The target was a ribosomal protein eL8/eL30/eS12/Gadd45 domain-containing protein from the TACK group.

Target sequence: MKILNKSQIEGFLSQVVKKGKIIYGTNEVLEELKGSKAVIVSQSIKPNVRQKLYRDCKKNSIPIIEYDGSSIELGRAIGKNFRISVLSIKSTGGYDLKEILPEVKS

Starting nanobody, numbered sequentially along its chain: QVQLQESGGGLVQAGGSLRLSCAKSGRGFIPYMMGWFRQAPGKEREFVAAIRRKDGATNYADSVKGRFTILRDKGMNTAYLQMNSLEPEDTAVYYCAATMINPDLGIVKTFWGQGTQVTVSS

Every structure and every effect reported here was predicted by computation rather than measured.

## Trial 1: positions 32, 35 and 99

Once Y to W at position 32, G to R at 35 and T to E at 99 were introduced, the predicted interaction weakened sharply. Binder Y32 had rested against target M1 and P102, G35 had grazed target I3, and T99 had hydrogen-bonded to the target's L4 backbone. The variant could not be placed reliably, so a penalty for burying new charges was only a conjecture. The starting sequence remained the working design.

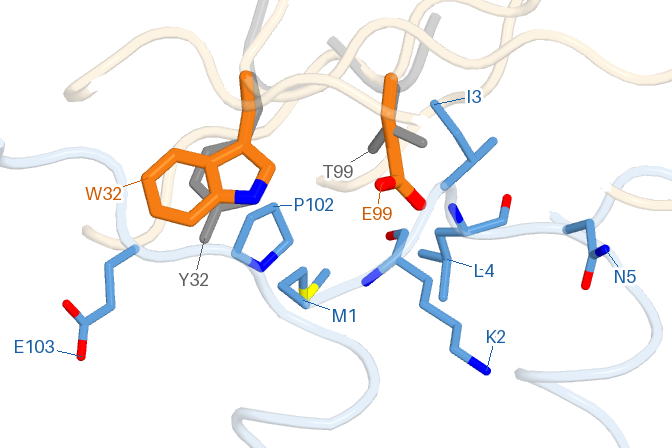
Y to W at 32 and T to E at 99, overlaid on the earlier pose, with old side chains gray, new ones orange and target residues, including M1, L4 and P102, blue. These views use one predicted model apiece and draw its polar contacts as dashes; some don't hold up in repeat predictions, and the text doesn't count them.

## Trial 2: positions 35 and 50

G to L at position 35 with A to L at 50 appeared highly detrimental to predicted binding. Both small residues had lain beside target I3. No dependable pose emerged, but two leucines may have crowded the space that I3 occupied.

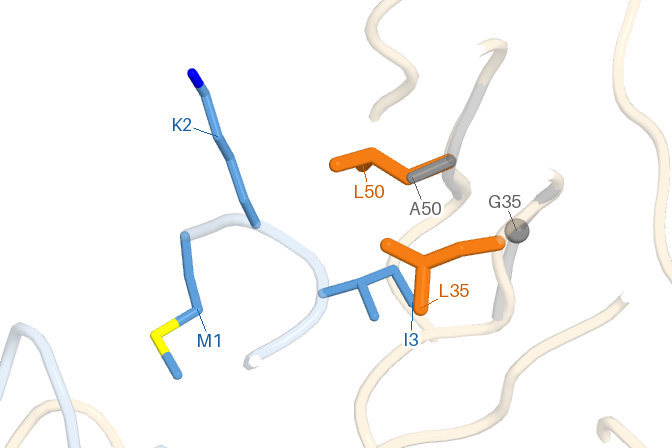
G to L at 35 and A to L at 50, overlaid on the earlier pose beside target M1, K2 and I3.

## Trial 3: positions 107 and 108

In the prediction, I to V at position 107 and V to I at 108 rendered the binder stickier toward the target. In CDR3, residue 107 still touched target Y54, and residue 108 kept its backbone hydrogen bonds to target strand residues I64 and E66. The larger I108 reached target L101 as well as I65 and P102, plausibly filling this hydrophobic patch more completely. Both mutations entered the working design.

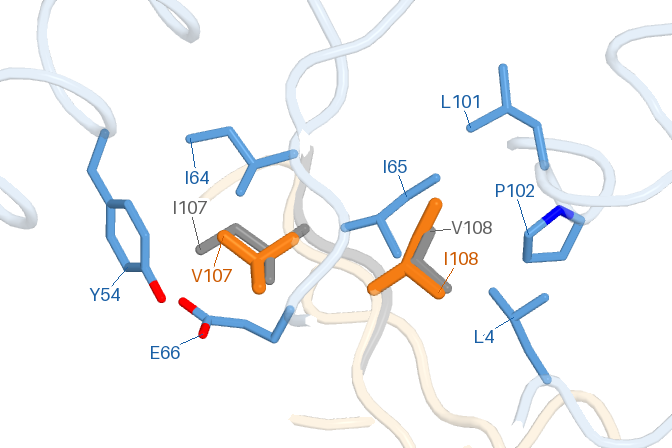
I to V at 107 and V to I at 108, with target Y54, I65, L101 and P102.

## Trial 4: positions 57 and 106

In the presence of A to S at position 57 and G to Y at 106, modelled binding appeared enhanced. Binder Y106 preserved the backbone bond to target I64 and added packing against I62, P63 and V104. Binder residue 57 made no lasting contact in either form, so the ring was the likelier contributor, although it was not tested alone. Both mutations were carried forward.

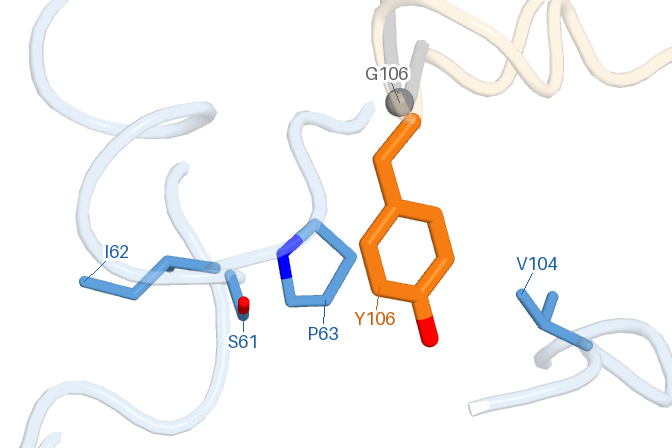
G to Y at 106, with target I62, P63 and V104.

## Trial 5: positions 34 and 99

In the model, M to F at position 34 and T to Y at 99 appeared to leave the binder far worse at binding. Residue 34 lost its marginal contact with target I3. Binder Y99 touched target N5 and bonded to the I100 backbone, but gave up threonine's bond and packing with target L4, suggesting that a short hydroxyl side chain fitted better.

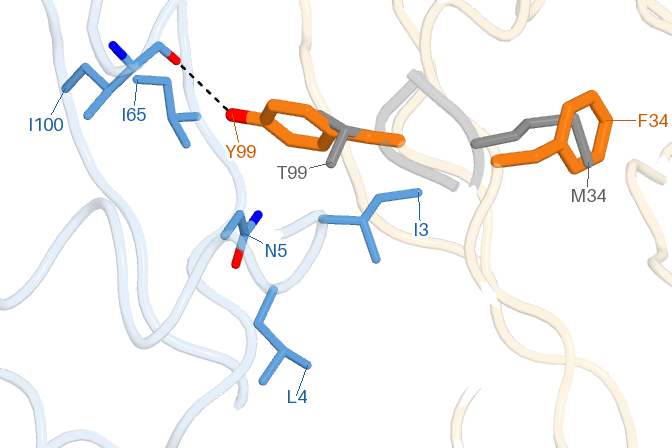
M to F at 34 and T to Y at 99, with target I3, L4, N5 and I100.

## Trial 6: positions 105, 106 and 109

Once L to I at position 105, Y to S at 106 and K to I at 109 were introduced, the computed interaction weakened greatly. Residues 105 and 109 still met target Y54 and E66, respectively. Binder S106 retained target P63 but lost I62 and V104, making the missing ring a plausible cause.

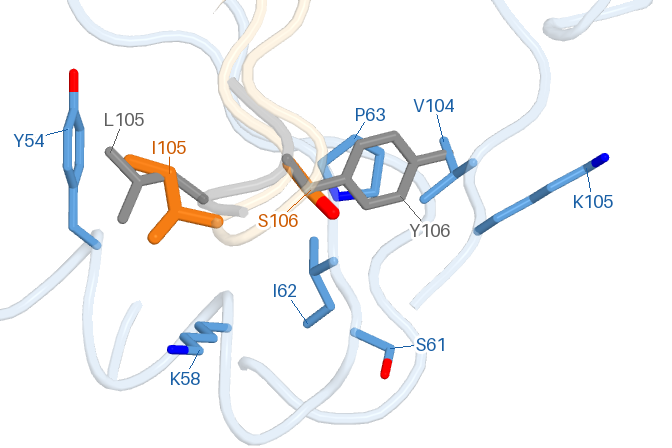
L to I at 105 and Y to S at 106, with target Y54, I62, P63 and V104.

## Trial 7: positions 32, 35 and 105

Y to R at position 32, G to N at 35 and L to W at 105 together appeared detrimental to predicted binding. Binder R32 lost target M1 and moved its hydrogen bond from the target's I100 backbone to that of E103. Binder N35 engaged target K2 and I3, while W105 spread from target Y54 onto R55 and K58. These broader contacts did not explain the decline.

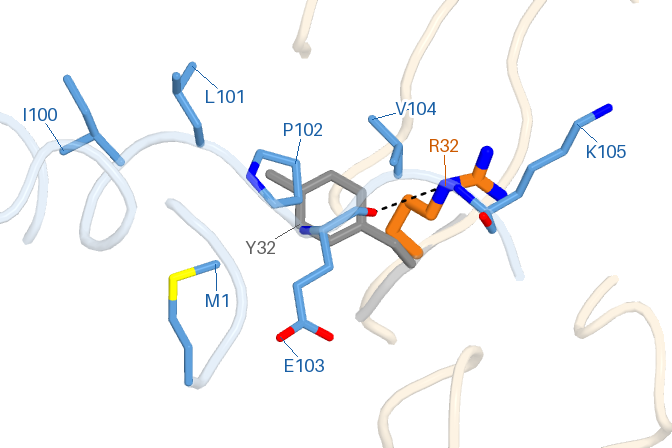
Y to R at 32, with target M1, I100, P102 and E103.

## Trial 8: positions 33 and 101

As modelled, M to I at position 33 and I to V at 101 left the binder about as sticky as before. Binder I33 exchanged target M1 for I3 while keeping K2, and V101 touched target V104 as well as P102. These conservative hydrophobic replacements seemed tolerated, but the working design was not changed.

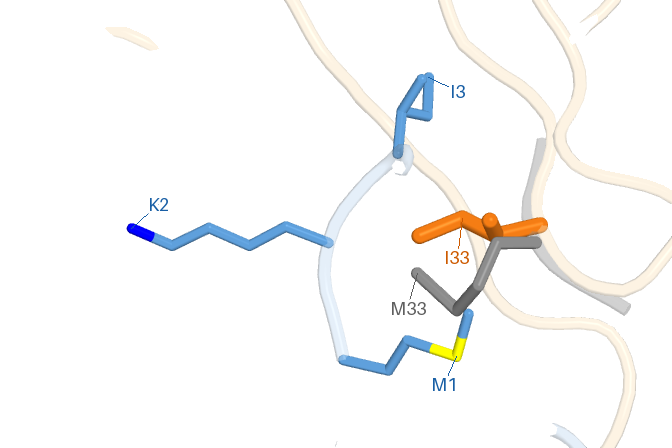
M to I at 33, with target M1, K2 and I3.

## Trial 9: positions 32 and 101

With Y to R at position 32 and I to V at 101, predicted binding appeared greatly diminished. Both residues stayed against target P102. Arginine bonded to the target backbone at E103 and V104 instead of I100, which perhaps failed to repay the loss of tyrosine's packing against target M1.

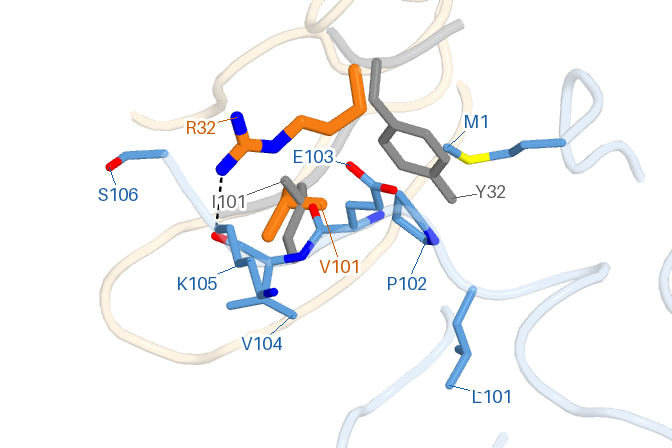
Y to R at 32 and I to V at 101, with target M1, P102, E103 and V104.

## Trial 10: positions 101 and 107

In the model, I to L at position 101 and V to T at 107 appeared to leave the binder much poorer at binding. Binder L101 kept target P102, and T107 added target I64 and E66 to Y54. No lost contact accounted for the result, though a hydroxyl may have suited the surface of target Y54 less than a methyl group did.

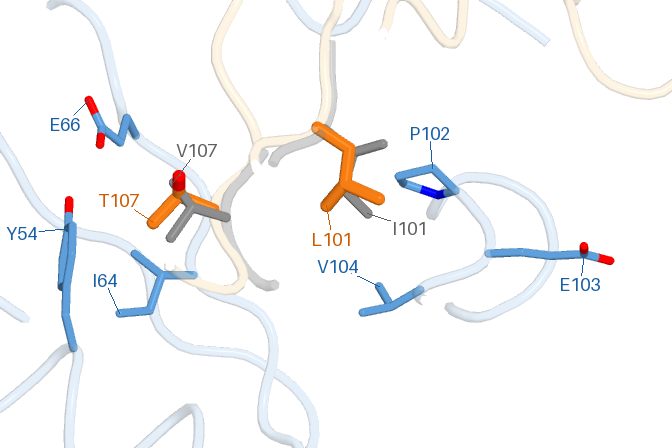
I to L at 101 and V to T at 107, with target Y54, I64, E66 and P102.

## Trial 11: positions 32, 33 and 101

Once Y to R at position 32, M to I at 33 and I to V at 101 were introduced together, the predicted interaction strengthened. Binder R32 left target M1 and I100, kept P102 and bonded to the backbone of E103 and K105. Binder I33 added target I3 to M1 and K2, V101 added target V104, and the unchanged R52 gained a bond to the target's M1 backbone.

Without R32 this combination had been neutral (trial 8), and without I33 strongly unfavorable (trial 9). The two CDR1 neighbours therefore seemed interdependent, perhaps because isoleucine secured the target's N-terminus while arginine engaged its C-terminal tail. All three mutations joined the working design.

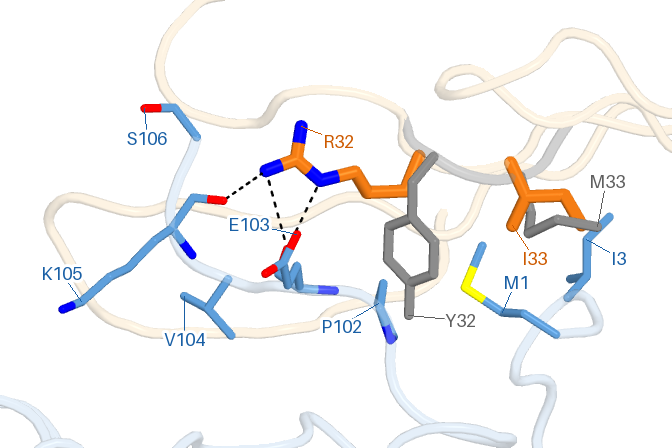
Y to R at 32 and M to I at 33, with target M1, I3, E103 and K105.

## Trial 12: positions 97, 103 and 110

A to F at position 97, P to V at 103 and T to M at 110 appeared harmful to computed binding. Residue 97 still met target I3, while 103 lost a glancing contact with target V104. Binder M110 lay against target I3 and N5 but, lacking a hydroxyl, forfeited the bond to the L4 backbone. Binder R32 also lost both its hydrogen bonds, so added bulk may have come at the expense of polar anchoring.

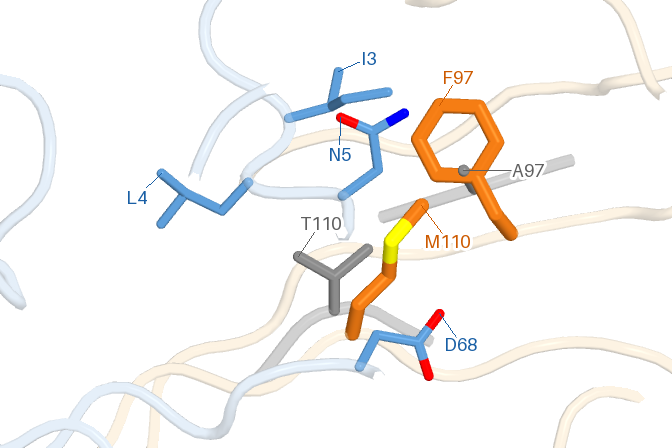
A to F at 97 and T to M at 110, with target I3, L4 and N5.

## Trial 13: positions 101 and 108

V to T at position 101 and I to V at 108 were predicted to render the binder less sticky. Binder T101 kept target P102 and V104 but brought a polar group to these nonpolar partners. Binder V108 retained its backbone bonds yet no longer reached target L101 or V104. Either change could have weakened hydrophobic packing.

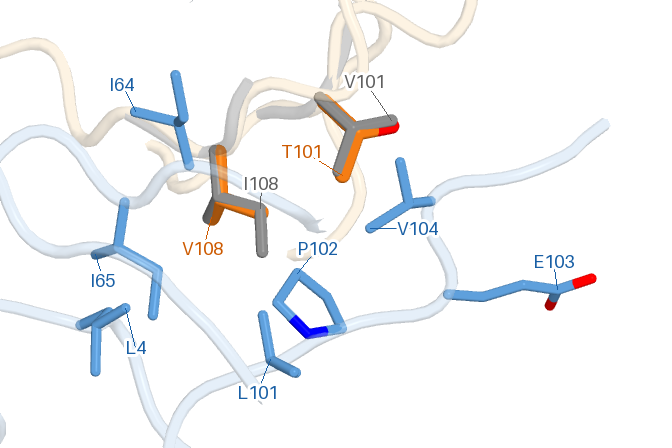
V to T at 101 and I to V at 108, with target I65, L101, P102 and V104.

## Trial 14: positions 102 and 106

In the presence of N to W at position 102 and Y to I at 106, modelled binding appeared severely diminished. Binder N102 had brushed target V104, whereas tryptophan found no stable partner. Binder I106 kept target S61, P63 and the I64 bond but lost K58, I62, V104 and K105, suggesting that hydrophobicity could not replace tyrosine's reach.

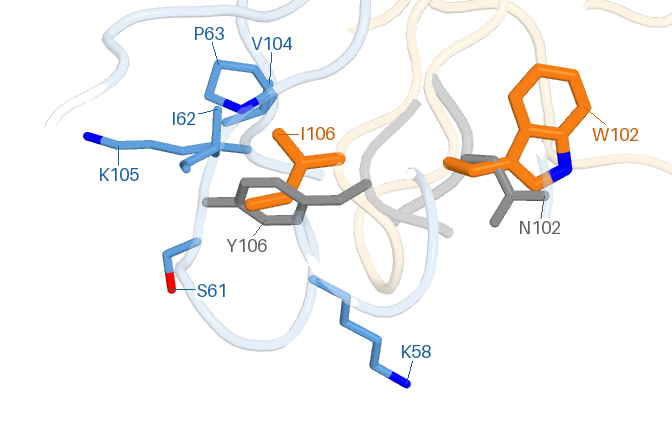
N to W at 102 and Y to I at 106, with target K58, I62, P63 and V104.

## Trial 15: positions 32, 102 and 108

In the model, R to W at position 32, N to V at 102 and I to T at 108 appeared to leave the binder far worse at binding. Its pose was too uncertain to assign contacts. Removing arginine's bonds to the target's tail and placing a polar residue by target I65 and L101 were both possible causes.

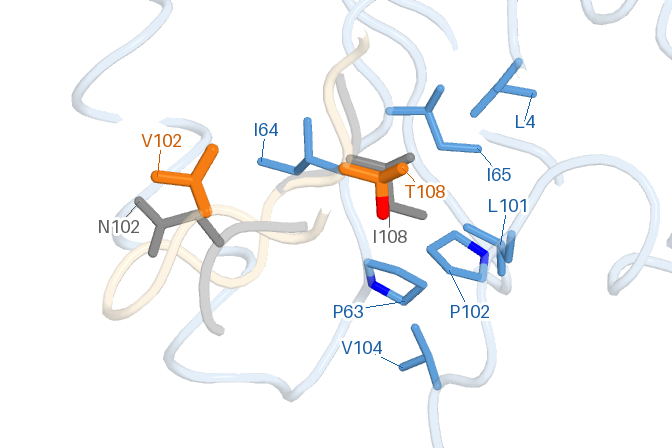
N to V at 102 and I to T at 108, overlaid on the earlier pose beside target I65, L101 and V104.

## Trial 16: positions 35, 106 and 108

Once G to Y at position 35, Y to H at 106 and I to T at 108 were introduced, the predicted interaction weakened steeply. Binder Y35 met target I3 and bonded to the L4 backbone, but H106 lost all of tyrosine's packing and T108 lost target L101 and V104. The backbone bonds to target I64 and E66 survived, implying that strand pairing alone was insufficient.

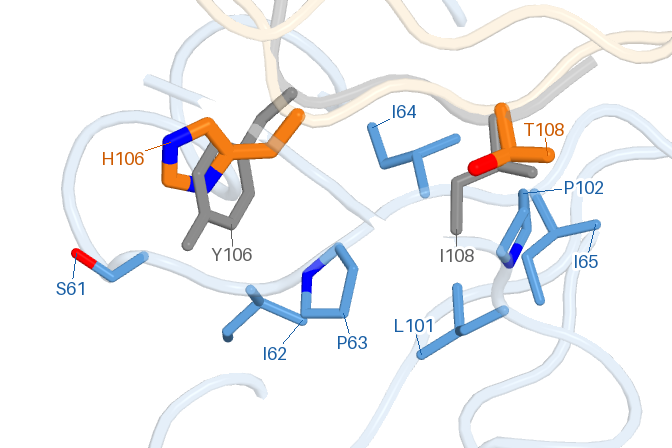
Y to H at 106 and I to T at 108, with target I62, P63, I65 and L101.

## Trial 17: positions 52 and 97

R to K at position 52 with A to S at 97 appeared strongly detrimental to predicted binding. Lysine conserved the charge and the packing against target M1, but not arginine's bond to its backbone. Serine still touched target I3, placing a hydroxyl near a hydrophobic side chain. Either could have mattered, as could the loss of target P102 packing by binder R32 and T99.

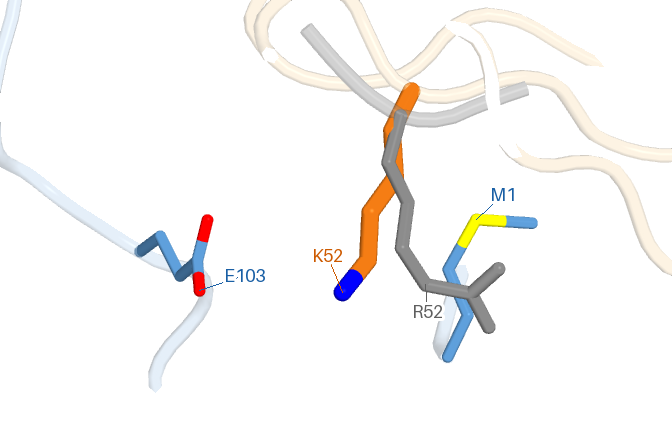
R to K at 52, with target M1 and E103.

## Trial 18: positions 106 and 110

As computed, Y to G at position 106 and T to L at 110 rendered the binder far less sticky. Glycine kept only the backbone bond to target I64, and leucine traded the bond to target L4 for contact with N5. Both losses echoed earlier unfavorable variants, though their shares could not be separated.

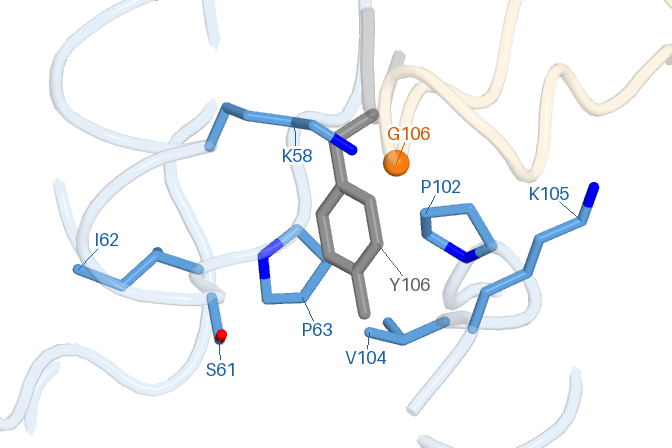
Y to G at 106, with target K58, I62, P63 and V104.

## Trial 19: positions 32 and 101

With R to L at position 32 and V to L at 101, predicted binding appeared diminished. Binder L101 preserved valine's contacts with target P102 and V104. Binder L32 touched target M1 and P102, but its side chain could not hydrogen-bond to the E103 and K105 backbone, which may have contributed to the decline.

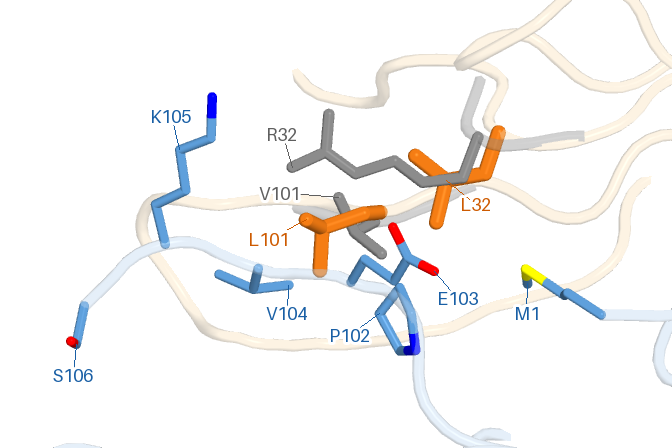
R to L at 32 and V to L at 101, with target M1, P102, E103 and K105.

## What the predictions favored

The best design was that of trial 11, which also carried the mutations of trials 3 and 4 and was predicted to bind far better than the starting nanobody.

Final sequence: QVQLQESGGGLVQAGGSLRLSCAKSGRGFIPRIMGWFRQAPGKEREFVAAIRRKDGSTNYADSVKGRFTILRDKGMNTAYLQMNSLEPEDTAVYYCAATMVNPDLYVIKTFWGQGTQVTVSS

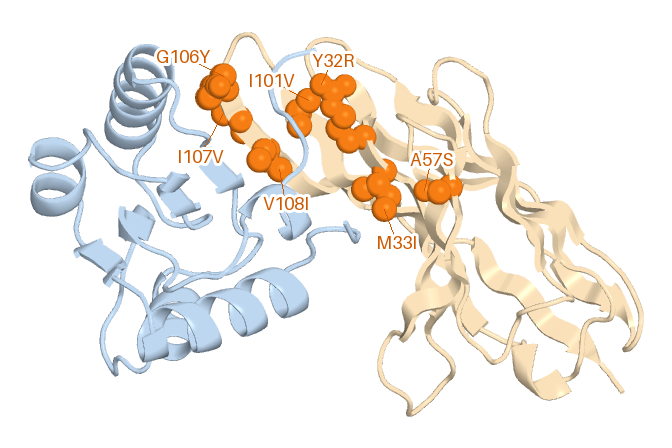
The final complex, with the target pale blue, the binder pale orange and side chains that differ from the start as orange spheres.

The predictions favored a CDR3 that paired its backbone with target I64 and E66 and covered the surrounding surface with side chains. In the binder, this meant a broad tyrosine at 106, isoleucine at 108 against target I65, L101, P102 and V104, and compact nonpolar residues at 101 and 107. They also favored hydrogen bonds to the backbone at both ends of the target: from binder R52 to target M1, from T99 and T110 to target L4, and from R32, beneficial only alongside I33, to target E103 and K105.

Variants fared worse when they enlarged binder positions 35, 50 or 97 around target I3, replaced R52, T99, Y106 or T110, or put a polar residue at 101, 107 or 108. Because every trial combined mutations, these preferences for individual positions remained inferences.